Scientist: How does a nanobody grip a surface that mixes charged side chains of both signs with hydrophobic ones? That is the problem posed by the C-terminal domain-containing protein of translation elongation factor IF5A from Rachicladosporium.

The target is: MADEAQPVDRKRELQLSTLKDDGTLVLLNPDGSTYDDLKLPDNDTGKRIKKLYDLGHIFNVVVQTDDNGKDEVVDVVGTS

The starting nanobody, numbered sequentially rather than by an antibody scheme, is: EVKLVESGGGLVQPGGSLRLSCAASGSISSFLFIGWYRQTPGKQRDLVADISSGGTLDYGDSVKGRFTISRDNTKNTVYLQMNSLKPEDTAVYYCYGDGINLEEYWGQGTQVTVSS

Predicted starting complex, target first:
């Protein structure tokens, strides 16, 4: 599948630490702090995140920041 | 690099059965997920069924009870047994898998047509 064009320098990869029962994604920033402002998206990416998390697999979540500073989850990627 | 090749699609009457096969060019035993999606023109691909590396099965709601997914790791092949087929099952069926590094593998698709 072809990808949509994406803004450069506005994506970051954060490791998923915990998926809470309420759908909150607890992500790890590079400095060791947590970022838990985002919820599991209600789309194919979110279904994939939940399946990977339930499997016990370690992976990163791709967070994209729009022009207004709003973050959203757009993808998953491997850590290696 | 693993390649996935579907076979077994075709034309079948309502109420009939069809068995799809997905042959992999390499080992699928370490795939995180492997299974089937389907797509009708103008719509997004929908999950039909998959198998996790831990053996957990997942089925789309519209096919549960009628379709059965299975795999044979020694033959690097995944099967989809489709029973009680309905016209709504008409679609291109794609084999897909997620590798250990979250690489997505997609087959070229096989057409299933359920019509009298």

Colleague: Every structure and outcome here is a computed prediction, not a laboratory measurement. The starting design has no reliable pose on the target.

Scientist: Take D50->E in the binder's CDR2, with no contacts to go on. Is its predicted binding weaker or stronger?

Colleague: Probably neither. Lengthening this acid still yields no convincing pose, so the start remains the running best.

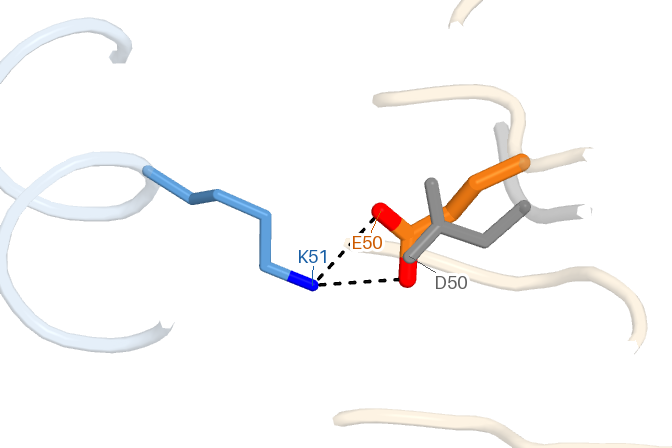
Binder substitution D50->E near target K51, with the old side chain gray, the new one orange and target residues blue. Only one of the repeated predictions is pictured each time, with dashes for its possible hydrogen bonds; only those that persist from model to model count as bonds in the text.

Scientist: Describe the change in predicted affinity from E104->R in CDR3, where contacts are also unknown.

Colleague: It rises, making this the running best. A pose emerges with R104 salt-bridging to D44 on the target's helix and resting against R48 there, despite their like charges. The reversal plausibly removes repulsion from D44.

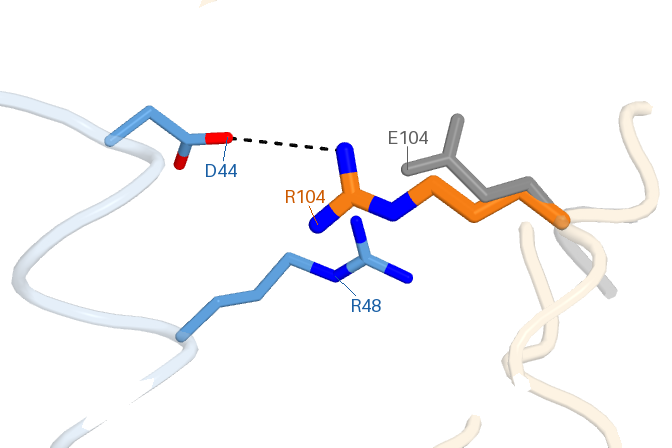
E104->R with target D44 and R48.

Scientist: Rate D98->G + R104->P. In CDR3, D98 forms a salt bridge with target R48, and R104 with D44.

Colleague: Very harmful, most likely. No dependable pose remains. Both salt bridges are removed and the loop's flexibility is altered, so neither substitution can be singled out.

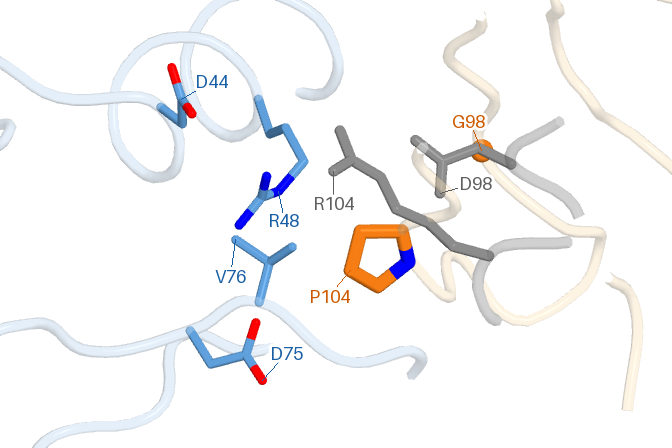
D98->G + R104->P with target D44, R48, D75 and V76.

Scientist: How would D98->W alone, replacing that partner of R48, change engagement?

Colleague: It is predicted to weaken it greatly, leaving the pose uncertain. Target R48 probably needs an acidic partner, which tryptophan cannot be.

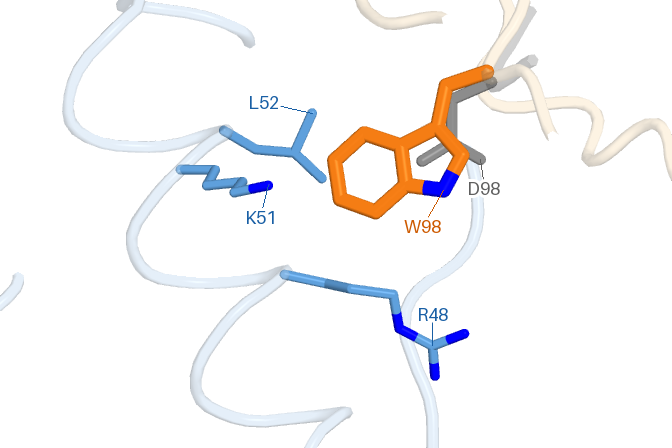
D98->W with target R48, K51 and L52.

Scientist: L102 in CDR3 lies against target L52, F59, V76, V77 and G78. Is predicted binding impaired by L102->G?

Colleague: Yes, severely, and the pose is lost. Glycine presumably leaves this hydrophobic patch between helix and strand unfilled.

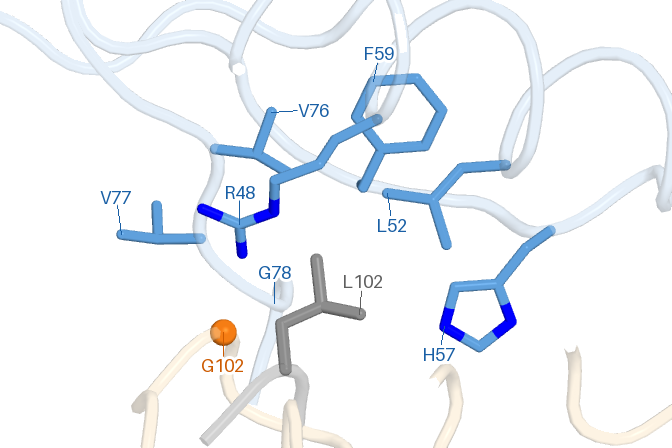
L102->G with target L52, F59, V76, V77 and G78.

Scientist: T56 in CDR2 makes no consistent contact. Is it true that T56->K is expected to bind more poorly?

Colleague: No, predicted binding is comparable. Lysine finds no lasting partner either, and T56 stays.

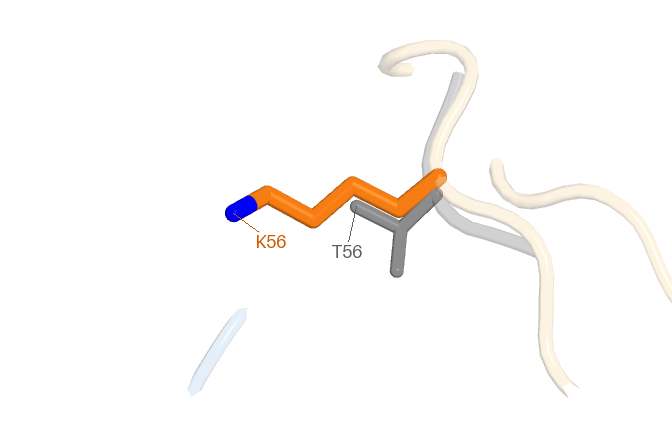
T56->K, with no target residue close enough to draw.

Scientist: In the running best, binder D50 pairs with target K51, and D98 with R48. Is D50->E + D98->W predicted to bind more weakly or more strongly?

Colleague: More strongly, most likely, and both are carried forward. E50 bridges to R48 and K51, while W98 lies against R48 and V76. Elsewhere in the binder, F33 gains contact with R48, Y37 leaves D44 to hydrogen-bond with R48, and R104 switches from D44 to D75. Since W98 without E50 fares badly, the longer acid seemingly takes over pairing with R48, freeing position 98 for packing.

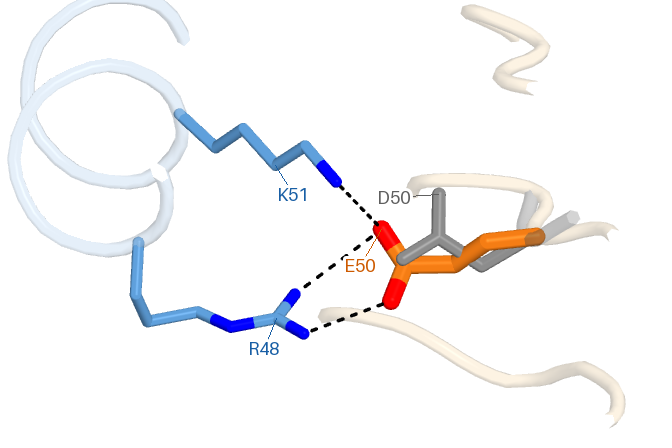
D50->E with target R48 and K51.

Scientist: L32 in CDR1 rests against target H57. What happens to predicted affinity with L32->N?

Colleague: It falls sharply, with no trustworthy pose. A small polar amide probably covers the histidine ring less well than leucine.

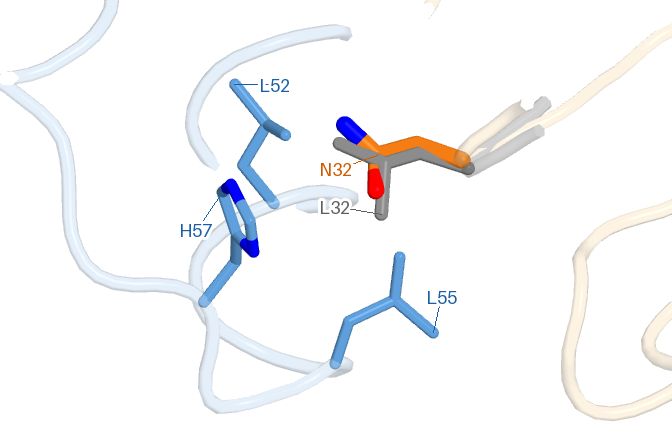
L32->N laid onto the earlier design's pose, with target L52, L55 and H57.

Scientist: R104 now pairs with target D75 and hydrogen-bonds to the backbone of V76. How do you rate R104->Y?

Colleague: Very harmful, most likely. The nanobody has no clear placement. Tyrosine lacks the positive charge that appears to suit this acidic spot on the strand.

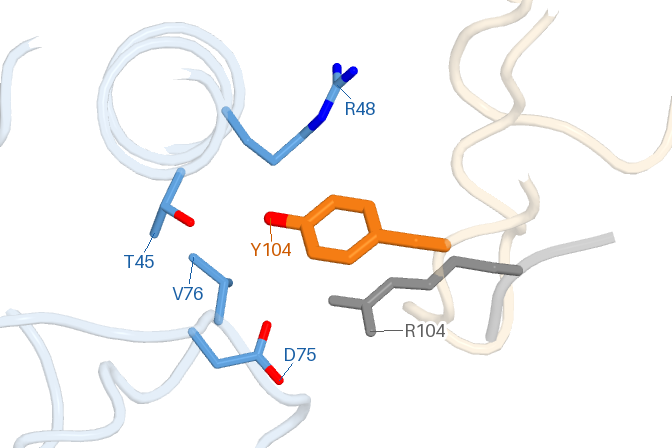
R104->Y with target R48, D75 and V76.

Scientist: I100 in CDR3 hydrogen-bonds through its backbone to target H57. How would I100->E change engagement?

Colleague: It is expected to strengthen it, and E100 joins the running best. The same backbone bond persists, so the contacts don't explain the gain.

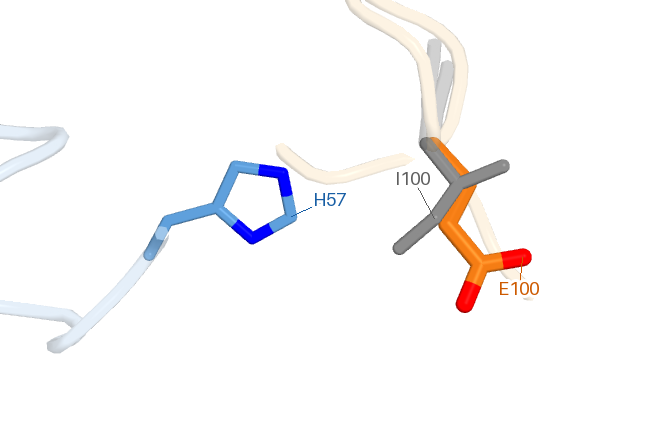
I100->E with target H57.

Scientist: L32 touches target H57, and L102 touches L52, V76, V77 and G78. Does L32->F + L102->F impair predicted binding?

Colleague: Yes, the model has it badly impaired, without a settled pose. One or both rings may be too bulky, but the pair doesn't reveal which.

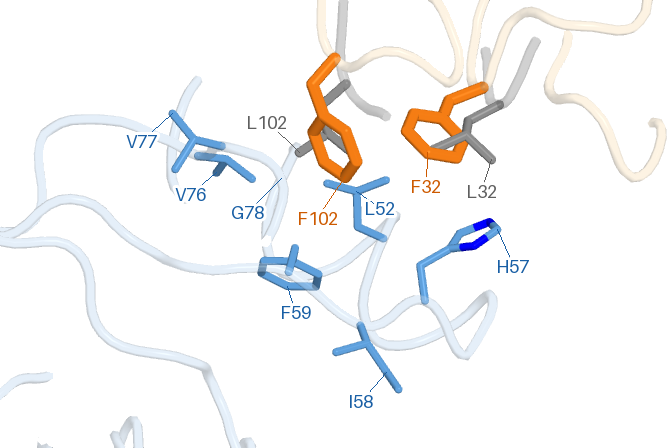
L32->F + L102->F with target L52, H57, F59, V76 and V77.

Scientist: S53 in CDR2 grazes target L55, and N101 in CDR3 brushes G78 and T79. Is it true that S53->G + N101->G is predicted to bind more poorly?

Colleague: Yes, it is. G53 keeps no regular contact, and G101 only skims G78. The lost touches or looser loops could be responsible, and the two substitutions can't be separated.

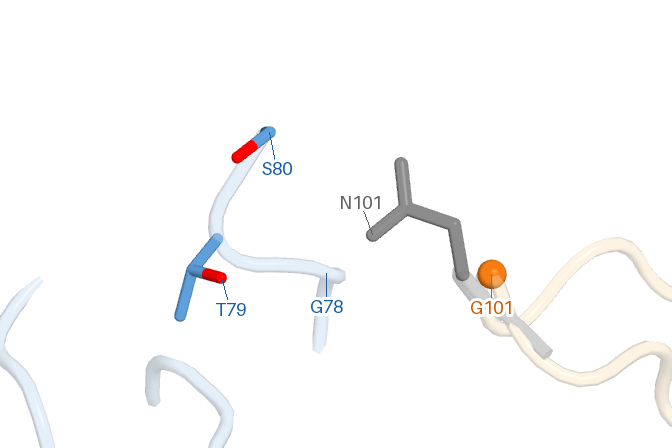
N101->G with target G78, T79 and S80.

Scientist: Is S53->I, at that same light contact with L55, expected to bind more weakly or more strongly?

Colleague: Roughly equally, most likely. Isoleucine does pack against L55, but the extra contact apparently adds little, and S53 stays.

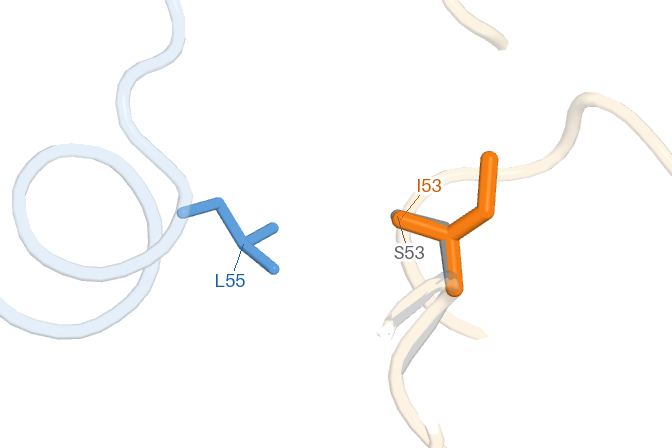
S53->I with target L55.

Scientist: Describe the predicted effect of L102->V, where leucine spans target L52, V76, V77 and G78.

Colleague: Predicted affinity falls. Valine keeps V77 and G78 but loses L52 and V76, suggesting it is too short to span the patch.

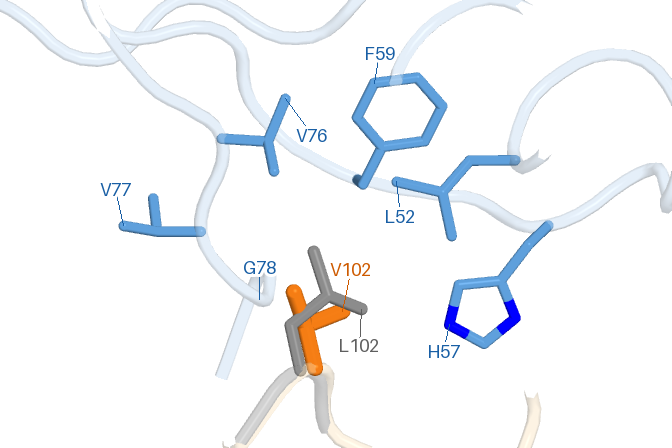
L102->V with target L52, V76, V77 and G78.

Scientist: And how do you rate L102->N, facing that same patch?

Colleague: Very harmful, most likely, with no credible pose. Asparagine is near leucine in size but polar. Together with glycine and valine, it implies that this position needs both reach and hydrophobicity.

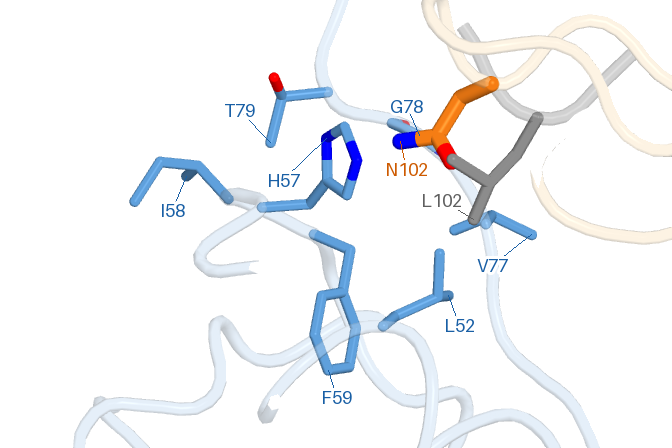
L102->N with target L52, F59, V77 and G78.

Scientist: F33 in CDR1 lies along target R48, K51, L52 and L55. How would F33->Y change engagement?

Colleague: It is predicted to weaken it drastically, and the pose is lost. The added hydroxyl may be crowded against the helix or buried without a partner.

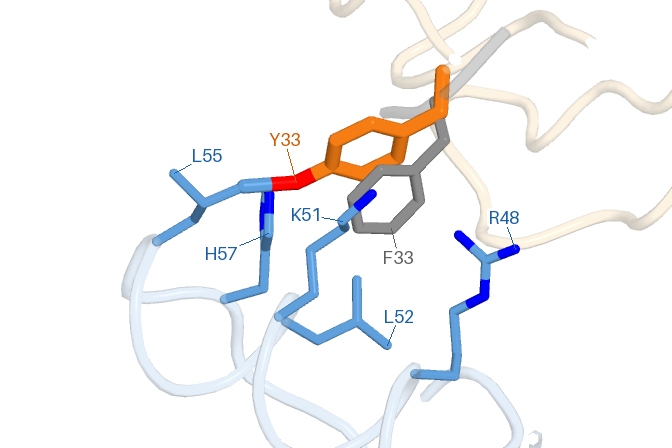
F33->Y with target R48, K51, L52 and L55.

Scientist: Which design is best overall?

Colleague: The one carrying D50->E + D98->W + I100->E + E104->R. It is predicted to bind far better than the start, though its interface is modelled with only moderate confidence.

Its sequence is: EVKLVESGGGLVQPGGSLRLSCAASGSISSFLFIGWYRQTPGKQRDLVAEISSGGTLDYGDSVKGRFTISRDNTKNTVYLQMNSLKPEDTAVYYCYGWGENLERYWGQGTQVTVSS

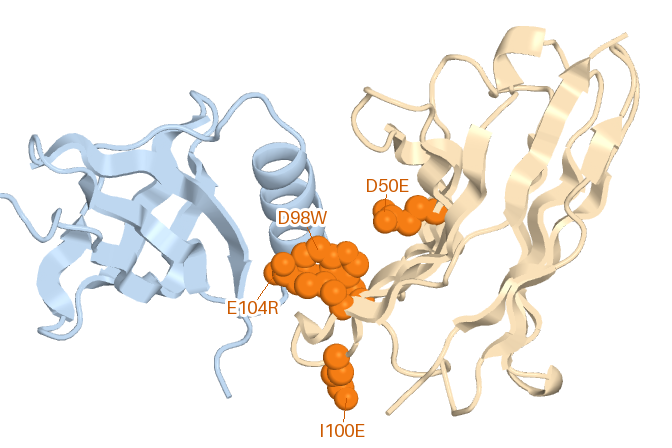
The final complex, with the target pale blue, the binder pale orange and side chains that differ from the start as orange spheres.

Scientist: So what does this target want from a binder?

Colleague: The predictions favor acids facing the helix's basic residues, with binder E50 pairing with R48 and K51, and D58 with K51. They also favor a positive R104 beside target D75. Nonpolar packing comes from F33 along the helix, L102 across L52 and the strand, L32 against H57, and W98 against R48 and V76, provided E50 supplies the acid. Glutamate is preferred to isoleucine at 100, for unclear reasons, while the substitutions to lysine at 56 and to isoleucine at 53 make little difference.

They disfavor leaving R48 without an acidic partner, losing the positive charge at 104, shortening L102, putting asparagine at 32 or 102, enlarging both leucines together, placing glycines at both 53 and 101, and adding a hydroxyl to F33.